# Minibinder design against a protein adenylyltransferase

This site on a protein adenylyltransferase mixes exposed hydrophobic side chains, including phenylalanines and prolines, with glutamates, arginines and asparagines. A binder has to cover the greasy surface without leaving the polar groups buried and unpaired. All structures and binding outcomes here come from computation rather than measurement.

Target sequence: MKNEELLSKKRAIELWDKNIIALFEVGTFKGLCQIHQYLFQDIFEFAGEIRNVNLSKGNFRFAPILFLKENLIIIEKMPENTFDEIIEKYVEMNVAHPFREGNGRSMRIWLDLILKKNLKLCIDWSKVDKFEYLQAMERSPVNSLEIKHLLKSALTDDINNRQVYMRGIQNSYYYENLYNYDIYKLDE

Starting binder, a two-helix design of 63 residues: VSDEEIREVIEEFEEEYFKLRNAYYDRAESFDDDEEALKLVKEFMEMRKEISEKVDEKVEEAE

Here is the predicted structure of the unmutated complex.
Amino acid sequence: MKNEELLSKKRAIELWDKNIIALFEVGTFKGLCQIHQYLFQDIFEFAGEIRNVNLSKGNFRFAPILFLKENLIIIEKMPENTFDEIIEKYVEMNVAHPFREGNGRSMRIWLDLILKKNLKLCIDWSKVDKFEYLQAMERSPVNSLEIKHLLKSALTDDINNRQVYMRGIQNSYYYENLYNYDIYKLDE
Amino acid sequence: VSDEEIREVIEEFEEEYFKLRNAYYDRAESFDDDEEALKLVKEFMEMRKEISEKVDEKVEEAE
């Protein structure tokens, strides 16, 4: 487990460099599981598997187990035609929180695929401050305007730029307090 | 409307949201029936939508 950050960052590089990401479903829970399994195979025994324990973060309780599967069925059917619709879907998936660990890192890649497929856009995560992001996400179950404004300001149409992707992975891990390995040093 | 104004309106509704959400989640933890769980999920999603709409309306009033 000590090499979680290192190994999963290398797997994230492979998703782009080997075009493995193109094999995954976009916008479904199965697609999210495919991402999670690829990132965390050989790291988490539960990689790609829906959790069977209740989770909370501080006082925030994520979807109860009995609630979770039906919640996921509803979420994956949510529309993806506009930026606002895609962010609503992302917010609902965060409240569901389907994995034991690795939800944030896998979900940001899932969001990236949805935006690229439907809008030909992606988020440059290097423009999204960690504390602003985490706070906006914490409030997003109540209402998503704050997180929508934050992420909209970081949109780019530079969707085929490897450096945008690499910065995004580095920042995605930084949001999870995983900053011991520079993704650019793993790329060598 | 500024990001601070949006945040302040959202914060006005946080207590209402958490009170309702925890009531729904407490019920879900006590059930062992898939049909009741589906009904509860739908009710929760509608409740969240209603609170979010109140926030949207108040933000629009501030404009």
């Amino acid at each position: 487990m000590k090499n979680e950050e290192l190994l999963s960052k290398k797997r994230a590089i492979e998703l782009w460099d080997k075009n493995i990401i193109a094999l995954f479903e976009v916008g479904t829970f199965k697609g999210l599981c495919q991402i999670h399994q690829y990132l965390f195979q050989d790291i988490f025994e539960f990689a790609g598997e829906i959790r069977n324990v209740n989770l909370s973060k501080g006082n925030f309780r994520f979807a109860p187990i009995l609630f979770l599967k039906e919640n996921l069925i509803i979420i994956e059917k949510m529309p993806e035609n506009t930026f606002d619709e895609i962010i609503e879907k992302y917010v609902e998936m965060n409240v569901a929180h389907p994995f034991r660990e690795g939800n944030g890192r896998s979900m940001r890649i899932w969001l990236d695929l949805i935006l690229k497929k439907n809008l030909k856009l992606c988020i440059d995560w290097s423009k999204v401050d960690k504390f602003e992001y985490l706070q906006a996400m914490e409030r997003s179950p109540v209402n998503s305007l704050e997180i929508k404004h934050l992420l909209k300001s970081a949109l780019t149409d530079d969707i085929n730029n490897r450096q945008v992707y690499m910065r995004g992975i580095q920042n995605s891990y930084y949001y999870e307090n995983l900053y011991n390995y520079d993704i650019y040093k793993l790329d060598e | 409307v500024s990001d601070e104004e949006i945040r302040e309106v959202i914060e006005e509704f946080e207590e209402e949201y958490f009170k309702l959400r925890n009531a729904y989640y407490d019920r879900a933890e006590s059930f062992d029936d898939d049909e009741e769980a589906l009904k509860l999920v739908k009710e929760f999603m509608e409740m969240r939508k209603e609170i979010s709409e109140k926030v949207d309306e108040k933000v629009e009033e501030a404009e």

Each mutant is built on the running best, initially the starting binder, and compared with it. Residues belong to the binder unless marked as the target's.

Mutant 1 has glutamine in place of Tyr25, a first-helix residue that lies against target Arg61, Phe62, Ala63, Pro64 and Phe67. It is predicted to bind worse and is dropped. Glutamine hydrogen-bonds to the target backbone at Arg61 and Phe62 but covers fewer residues, so the new bonds probably cannot replace the ring's broad surface.

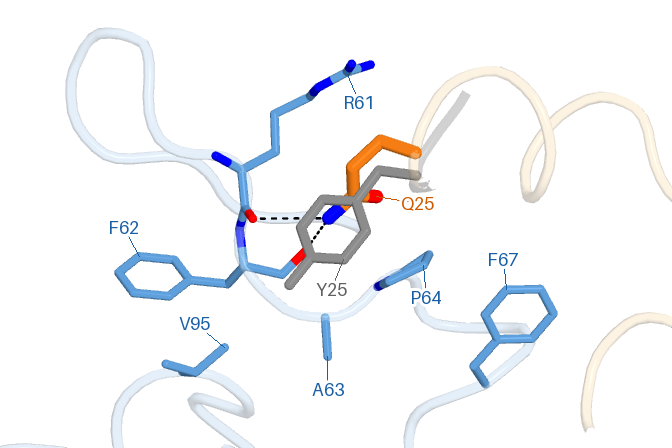
Glutamine (new, orange) in place of Tyr25 (old, gray), with target residues in blue, including Arg61, Phe62 and Pro64. Throughout, dashed lines are the polar contacts of just the one model drawn; the text follows the consensus of the predictions, so the two can differ.

Mutant 2 carries aspartate in place of Glu11, which pairs with target Arg139, and alanine in place of Ser52, which hydrogen-bonds to target Asn143 from the second helix. The pair is predicted to destabilize the complex and is discarded. Aspartate keeps the salt bridge, while alanine keeps only the backbone hydrogen bond. The missing hydroxyl is a plausible cause, though the edits are not separated.

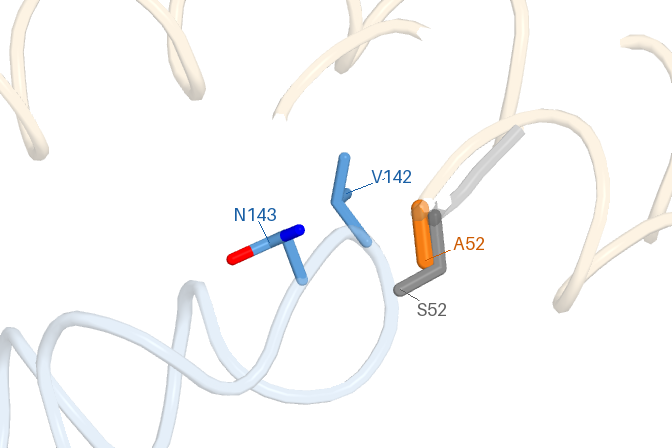
Alanine in place of Ser52, beside target Val142 and Asn143.

Mutant 3 puts tyrosine in place of Phe31, a loop residue grazing target Leu66, and alanine in place of Leu40, which rests on target Phe67. It is predicted to bind better and becomes the running best. Tyr31 lies against both target residues, Ala40 only brushes target Phe67, and the Glu11 salt bridge disappears. The smaller side chain may let the ring settle in, but neither edit can be credited alone.

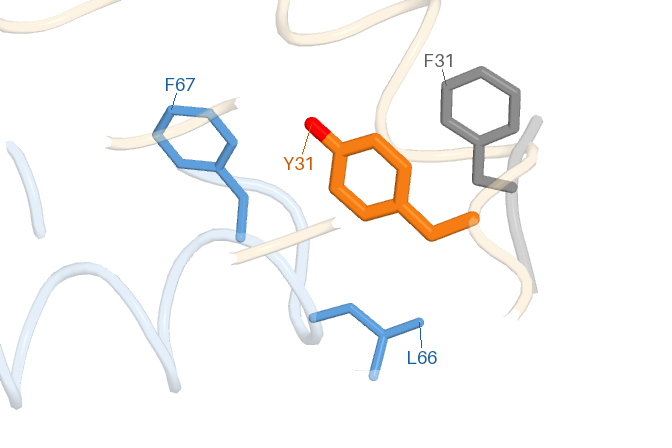
Tyrosine in place of Phe31, beside target Leu66 and Phe67.

Mutant 4 has glutamate in place of Asp56, a hydrogen-bond partner of target Asn143. Predicted binding is about the same, so Asp56 stays. Glutamate keeps the bond and reaches target Leu145, suggesting that either length of acid serves.

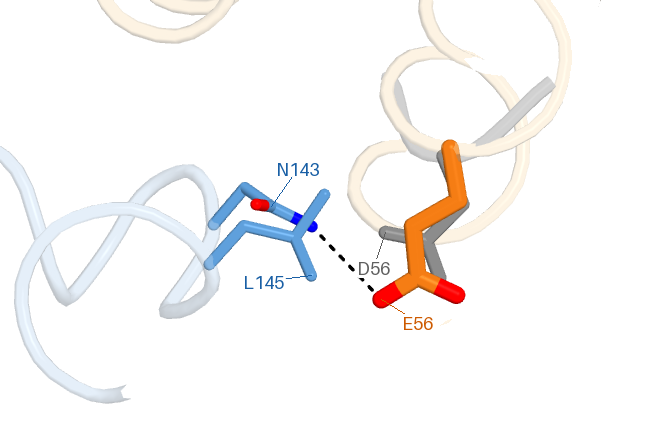
Glutamate in place of Asp56, with target Asn143 and Leu145.

Mutant 5 introduces histidine in place of Ala37, which now sits against target Glu70. The complex is predicted to be about as stable, and the edit is not kept. Histidine adds contact with target Phe67 and a hydrogen bond to the backbone of target Leu66, gains perhaps offset by stripping water from its polar ring.

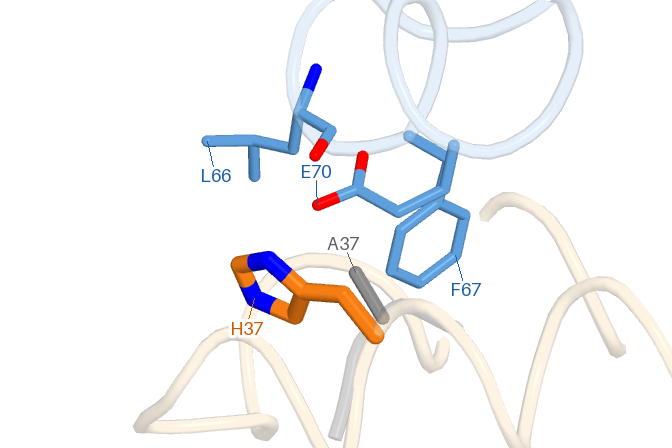
Histidine in place of Ala37, near target Leu66, Phe67 and Glu70.

Mutant 6 has arginine in place of Tyr17, whose ring reaches from the first helix to target Pro141 and Val142. It is predicted to bind far worse and is rejected. Arginine touches target Phe60 and Val142 but leaves the proline, and Phe18 and Arg48 each lose a partner. A charged group probably suits this hydrophobic patch poorly.

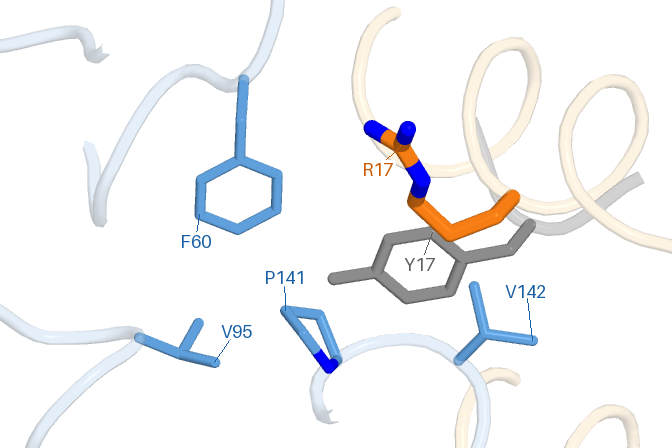
Arginine in place of Tyr17, among target Phe60, Val95, Pro141 and Val142.

Mutant 7 combines arginine in place of Tyr17, the ring on target Pro141 and Val142, with glutamine in place of Ser52, the partner of target Asn143. Together they are predicted to destabilize the complex greatly, and neither is kept. No reliable bound arrangement emerges, so contacts cannot explain the result.

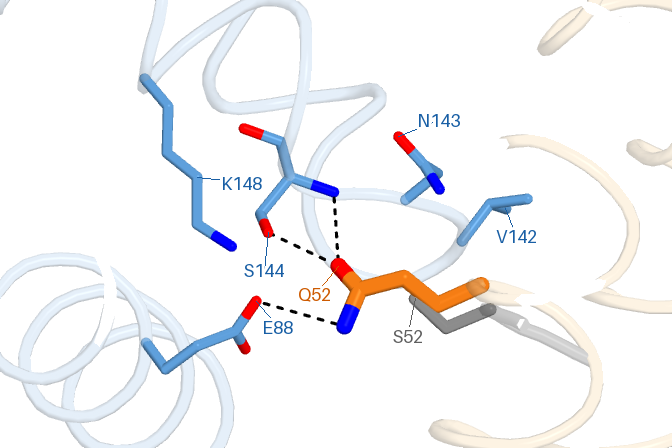
Glutamine in place of Ser52, with target Glu88, Asn143 and Ser144.

Mutant 8 has methionine in place of Phe13, which skims target Val142, and phenylalanine in place of Ser52, bonded to target Asn143. This design is predicted to bind far worse and is set aside. Methionine remains marginal, while Phe52 presses on target Val142, Asn143 and Ser144 without serine's side-chain bond. Distant contacts from Ala28 and Tyr31 are lost too, so the added bulk may shift the binder, though either edit could contribute.

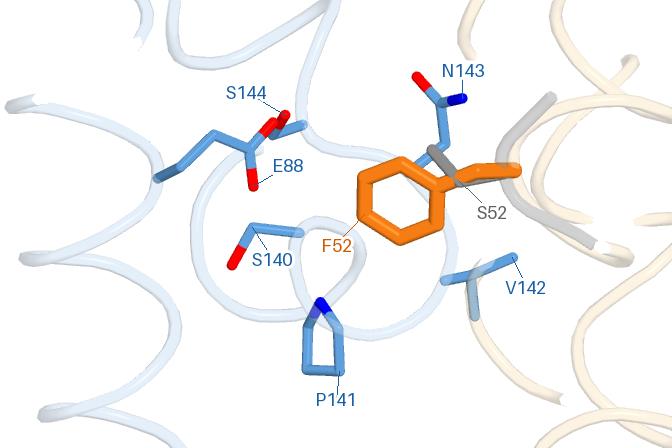
Phenylalanine in place of Ser52, near target Val142, Asn143 and Ser144.

Mutant 9 puts lysine in place of Tyr17, over target Pro141 and Val142. A large destabilization is predicted, and tyrosine stays. Like arginine, lysine contacts target Phe60 and Val142 but loses the proline, supporting the inference that this patch prefers a ring to a flexible cation.

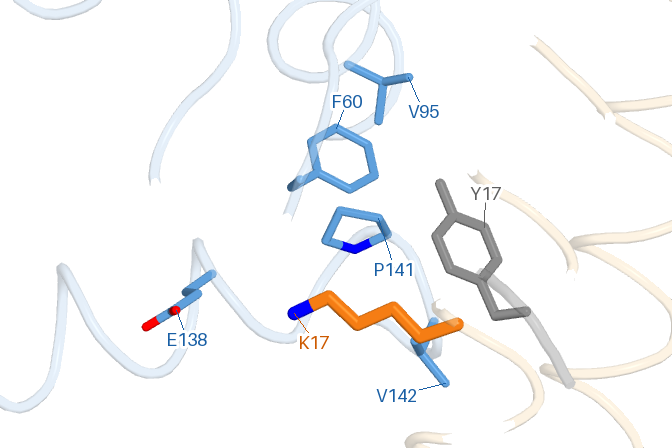
Lysine in place of Tyr17, with target Phe60, Pro141 and Val142.

Mutant 10 has leucine in place of Arg48, which forms salt bridges with target Glu88 and Glu92 and bonds to the backbone of target Pro141. Predicted binding hardly changes, and the running best stands. Leucine makes no lasting target contact, so arginine's interactions may only just repay the cost of taking the charges out of water.

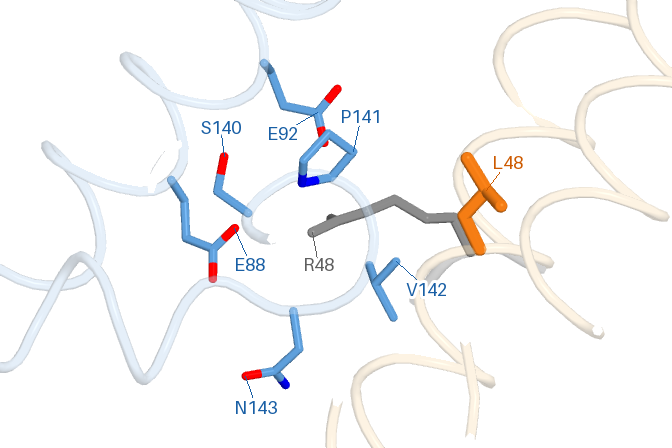
Leucine in place of Arg48, near target Glu88, Glu92 and Pro141.

Mutant 11 carries proline in place of Glu14, in light contact with target Arg139 and Val142, and arginine in place of Ala40, which brushes target Phe67. It is predicted to bind far worse and is dropped. Proline grazes target Val142, arginine finds no steady partner, and Tyr31 leaves target Phe67. Proline may distort the first helix, or arginine may crowd the loop end; their effects are not separated.

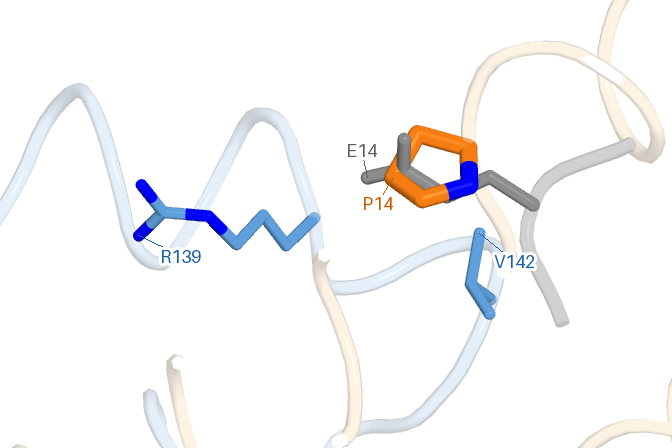
Proline in place of Glu14, beside target Arg139 and Val142.

Mutant 12 has isoleucine in place of Phe18, which rests on target Phe60, and asparagine in place of Asp34, close to the like charge of target Glu70. With predicted stability about level, neither is adopted. Isoleucine loses the target contact, and asparagine just reaches target Leu66. Relieved repulsion may balance lost packing, or both may matter little.

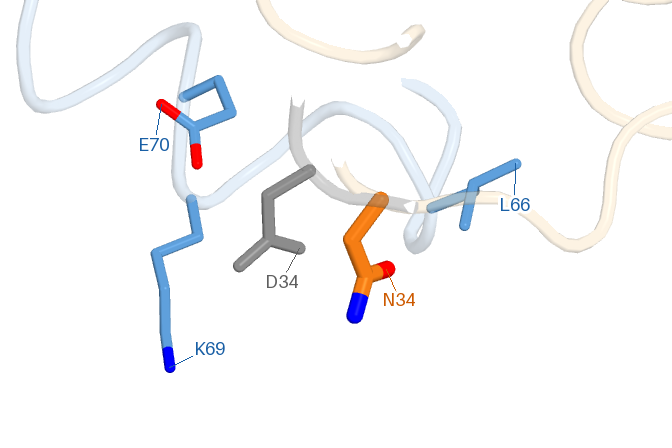
Asparagine in place of Asp34, with target Leu66, Lys69 and Glu70.

Mutant 13 puts tyrosine in place of Ala28, against target Pro64 and Phe67, and alanine in place of Val41, against target Phe67, Asn71 and Ile74. It is predicted to bind about as well and is not kept. Tyrosine merely skims target Leu66, while alanine trades target Ile74 for Glu70. Contacts gained by Glu11 and Arg48 may compensate.

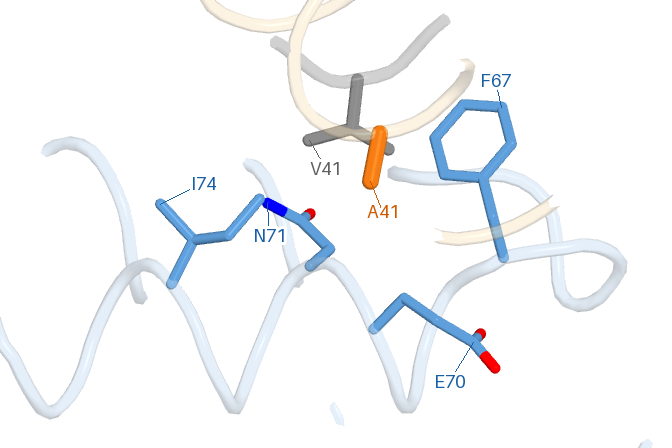
Alanine in place of Val41, among target Phe67, Glu70, Asn71 and Ile74.

Mutant 14 has tryptophan in place of Tyr25, which now contacts target Arg61, Phe62 and Pro64. The edit is predicted to stabilize the complex and joins the running best. Tryptophan lies against target Asn54, Arg61 and Pro64 and hydrogen-bonds to the backbone of target Phe62. It probably benefits from combining a backbone bond, which glutamine also offers, with the broad aromatic face that glutamine lacks.

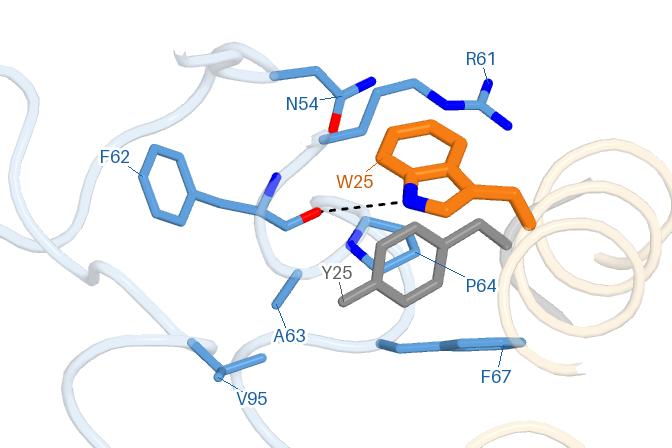
Tryptophan in place of Tyr25, with target Asn54, Arg61, Phe62 and Pro64.

Mutant 15 combines aspartate in place of Glu11, now only grazing target Arg139, with phenylalanine in place of Met45, which lies on target Ile74 and Glu92. No real change in binding is predicted, so both are left out. Aspartate restores the salt bridge and phenylalanine adds target Ile75; the contacts do not explain why this brings no gain.

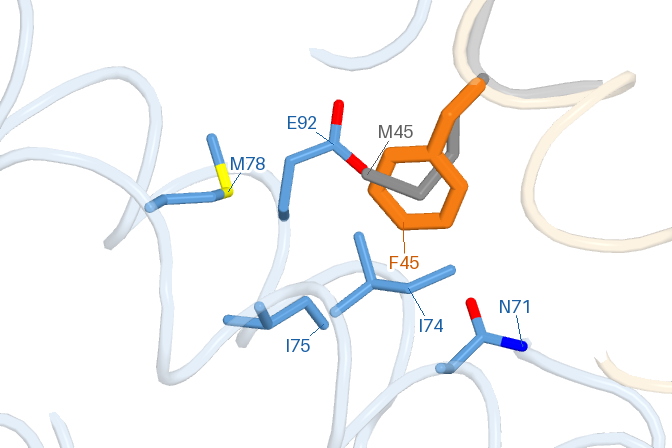
Phenylalanine in place of Met45, near target Ile74, Ile75 and Glu92.

Mutant 16 has a single edit, glutamine in place of Ser52, the hydrogen-bond partner of target Asn143. It is predicted to bind far worse, and serine stays. Glutamine bonds to target Glu88 and Ser144 but loses the side-chain bond to target Asn143, while Tyr17 leaves target Phe60 and Tyr24 leaves target Pro64 and Phe67. The longer side chain likely nudges the binder out of position.

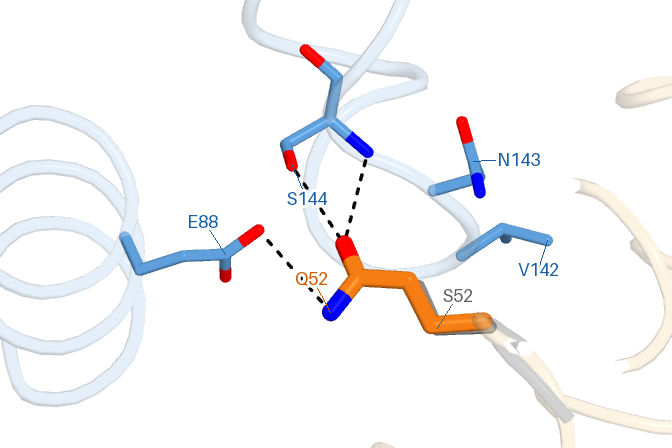
Glutamine in place of Ser52, beside target Glu88, Val142, Asn143 and Ser144.

Mutant 17 carries arginine in place of Glu14, which skims target Arg139 and Val142, and glutamine in place of Tyr31, which covers target Leu66 and Phe67. The predicted complex is similarly stable, leaving the running best unchanged. Arginine pairs with target Glu138, though near the like charge of target Arg139, and glutamine has no lasting contact. The salt bridge may offset the lost ring.

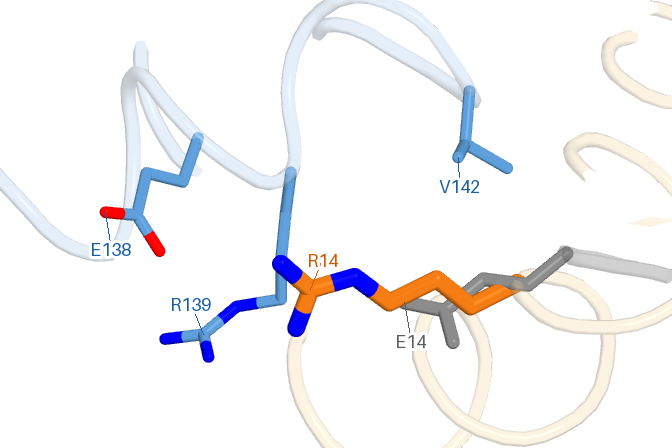
Arginine in place of Glu14, with target Glu138, Arg139 and Val142.

Mutant 18 has phenylalanine in place of Lys42, which touches target Ile74, and glutamate in place of Arg48, paired with target Glu88 and Glu92. It is predicted to bind about the same and is not adopted. Phenylalanine meets target Phe67, and glutamate only brushes target Pro141. The ring may compensate, but as in mutant 10, these salt bridges appear dispensable.

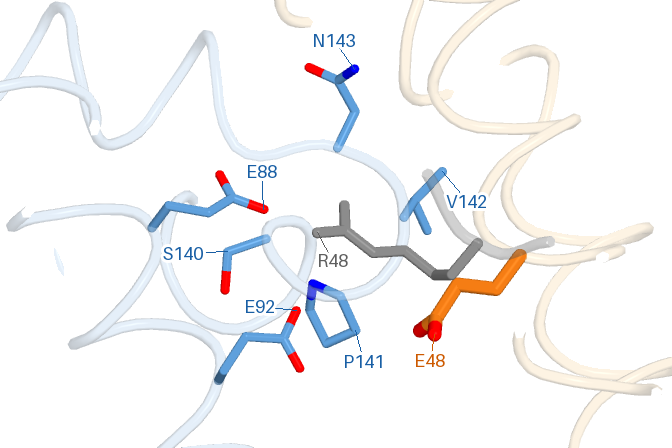
Glutamate in place of Arg48, near target Glu88, Glu92 and Pro141.

The overall best is mutant 14, which carries Trp25, Tyr31 and Ala40 and is predicted to bind far better than the starting binder, with a confidently modelled interface.

Final sequence: VSDEEIREVIEEFEEEYFKLRNAYWDRAESYDDDEEALKAVKEFMEMRKEISEKVDEKVEEAE

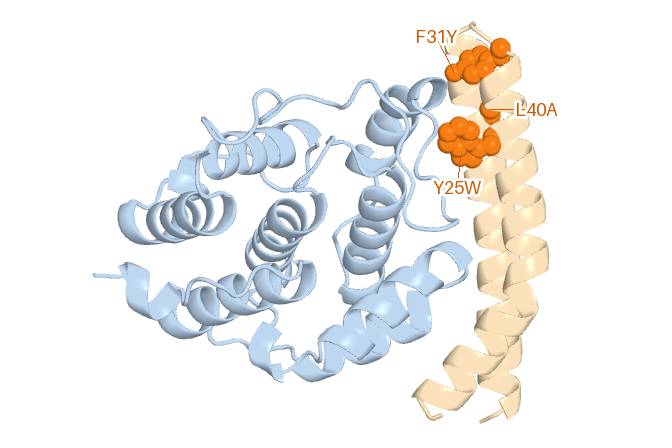
The final complex, with the target pale blue, the binder pale orange and side chains that differ from the start as orange spheres.

The predictions favor a binder anchored at positions 17, 25 and 52. Position 17 suits an aromatic ring over target Pro141 and Val142. Position 25 does best with tryptophan, which covers target Arg61 and Pro64 while bonding to the nearby backbone. Position 52 suits a small serine that hydrogen-bonds to target Asn143. Tyr31 and Ala40 are favored as a pair around target Leu66 and Phe67.

The predictions argue against a positive charge at 17, glutamine at 25, bulk at 52 and, less certainly, proline at 14 or arginine at 40. Position 48 tolerates the loss of its salt bridges, and extra contacts alone do not reliably improve predicted binding.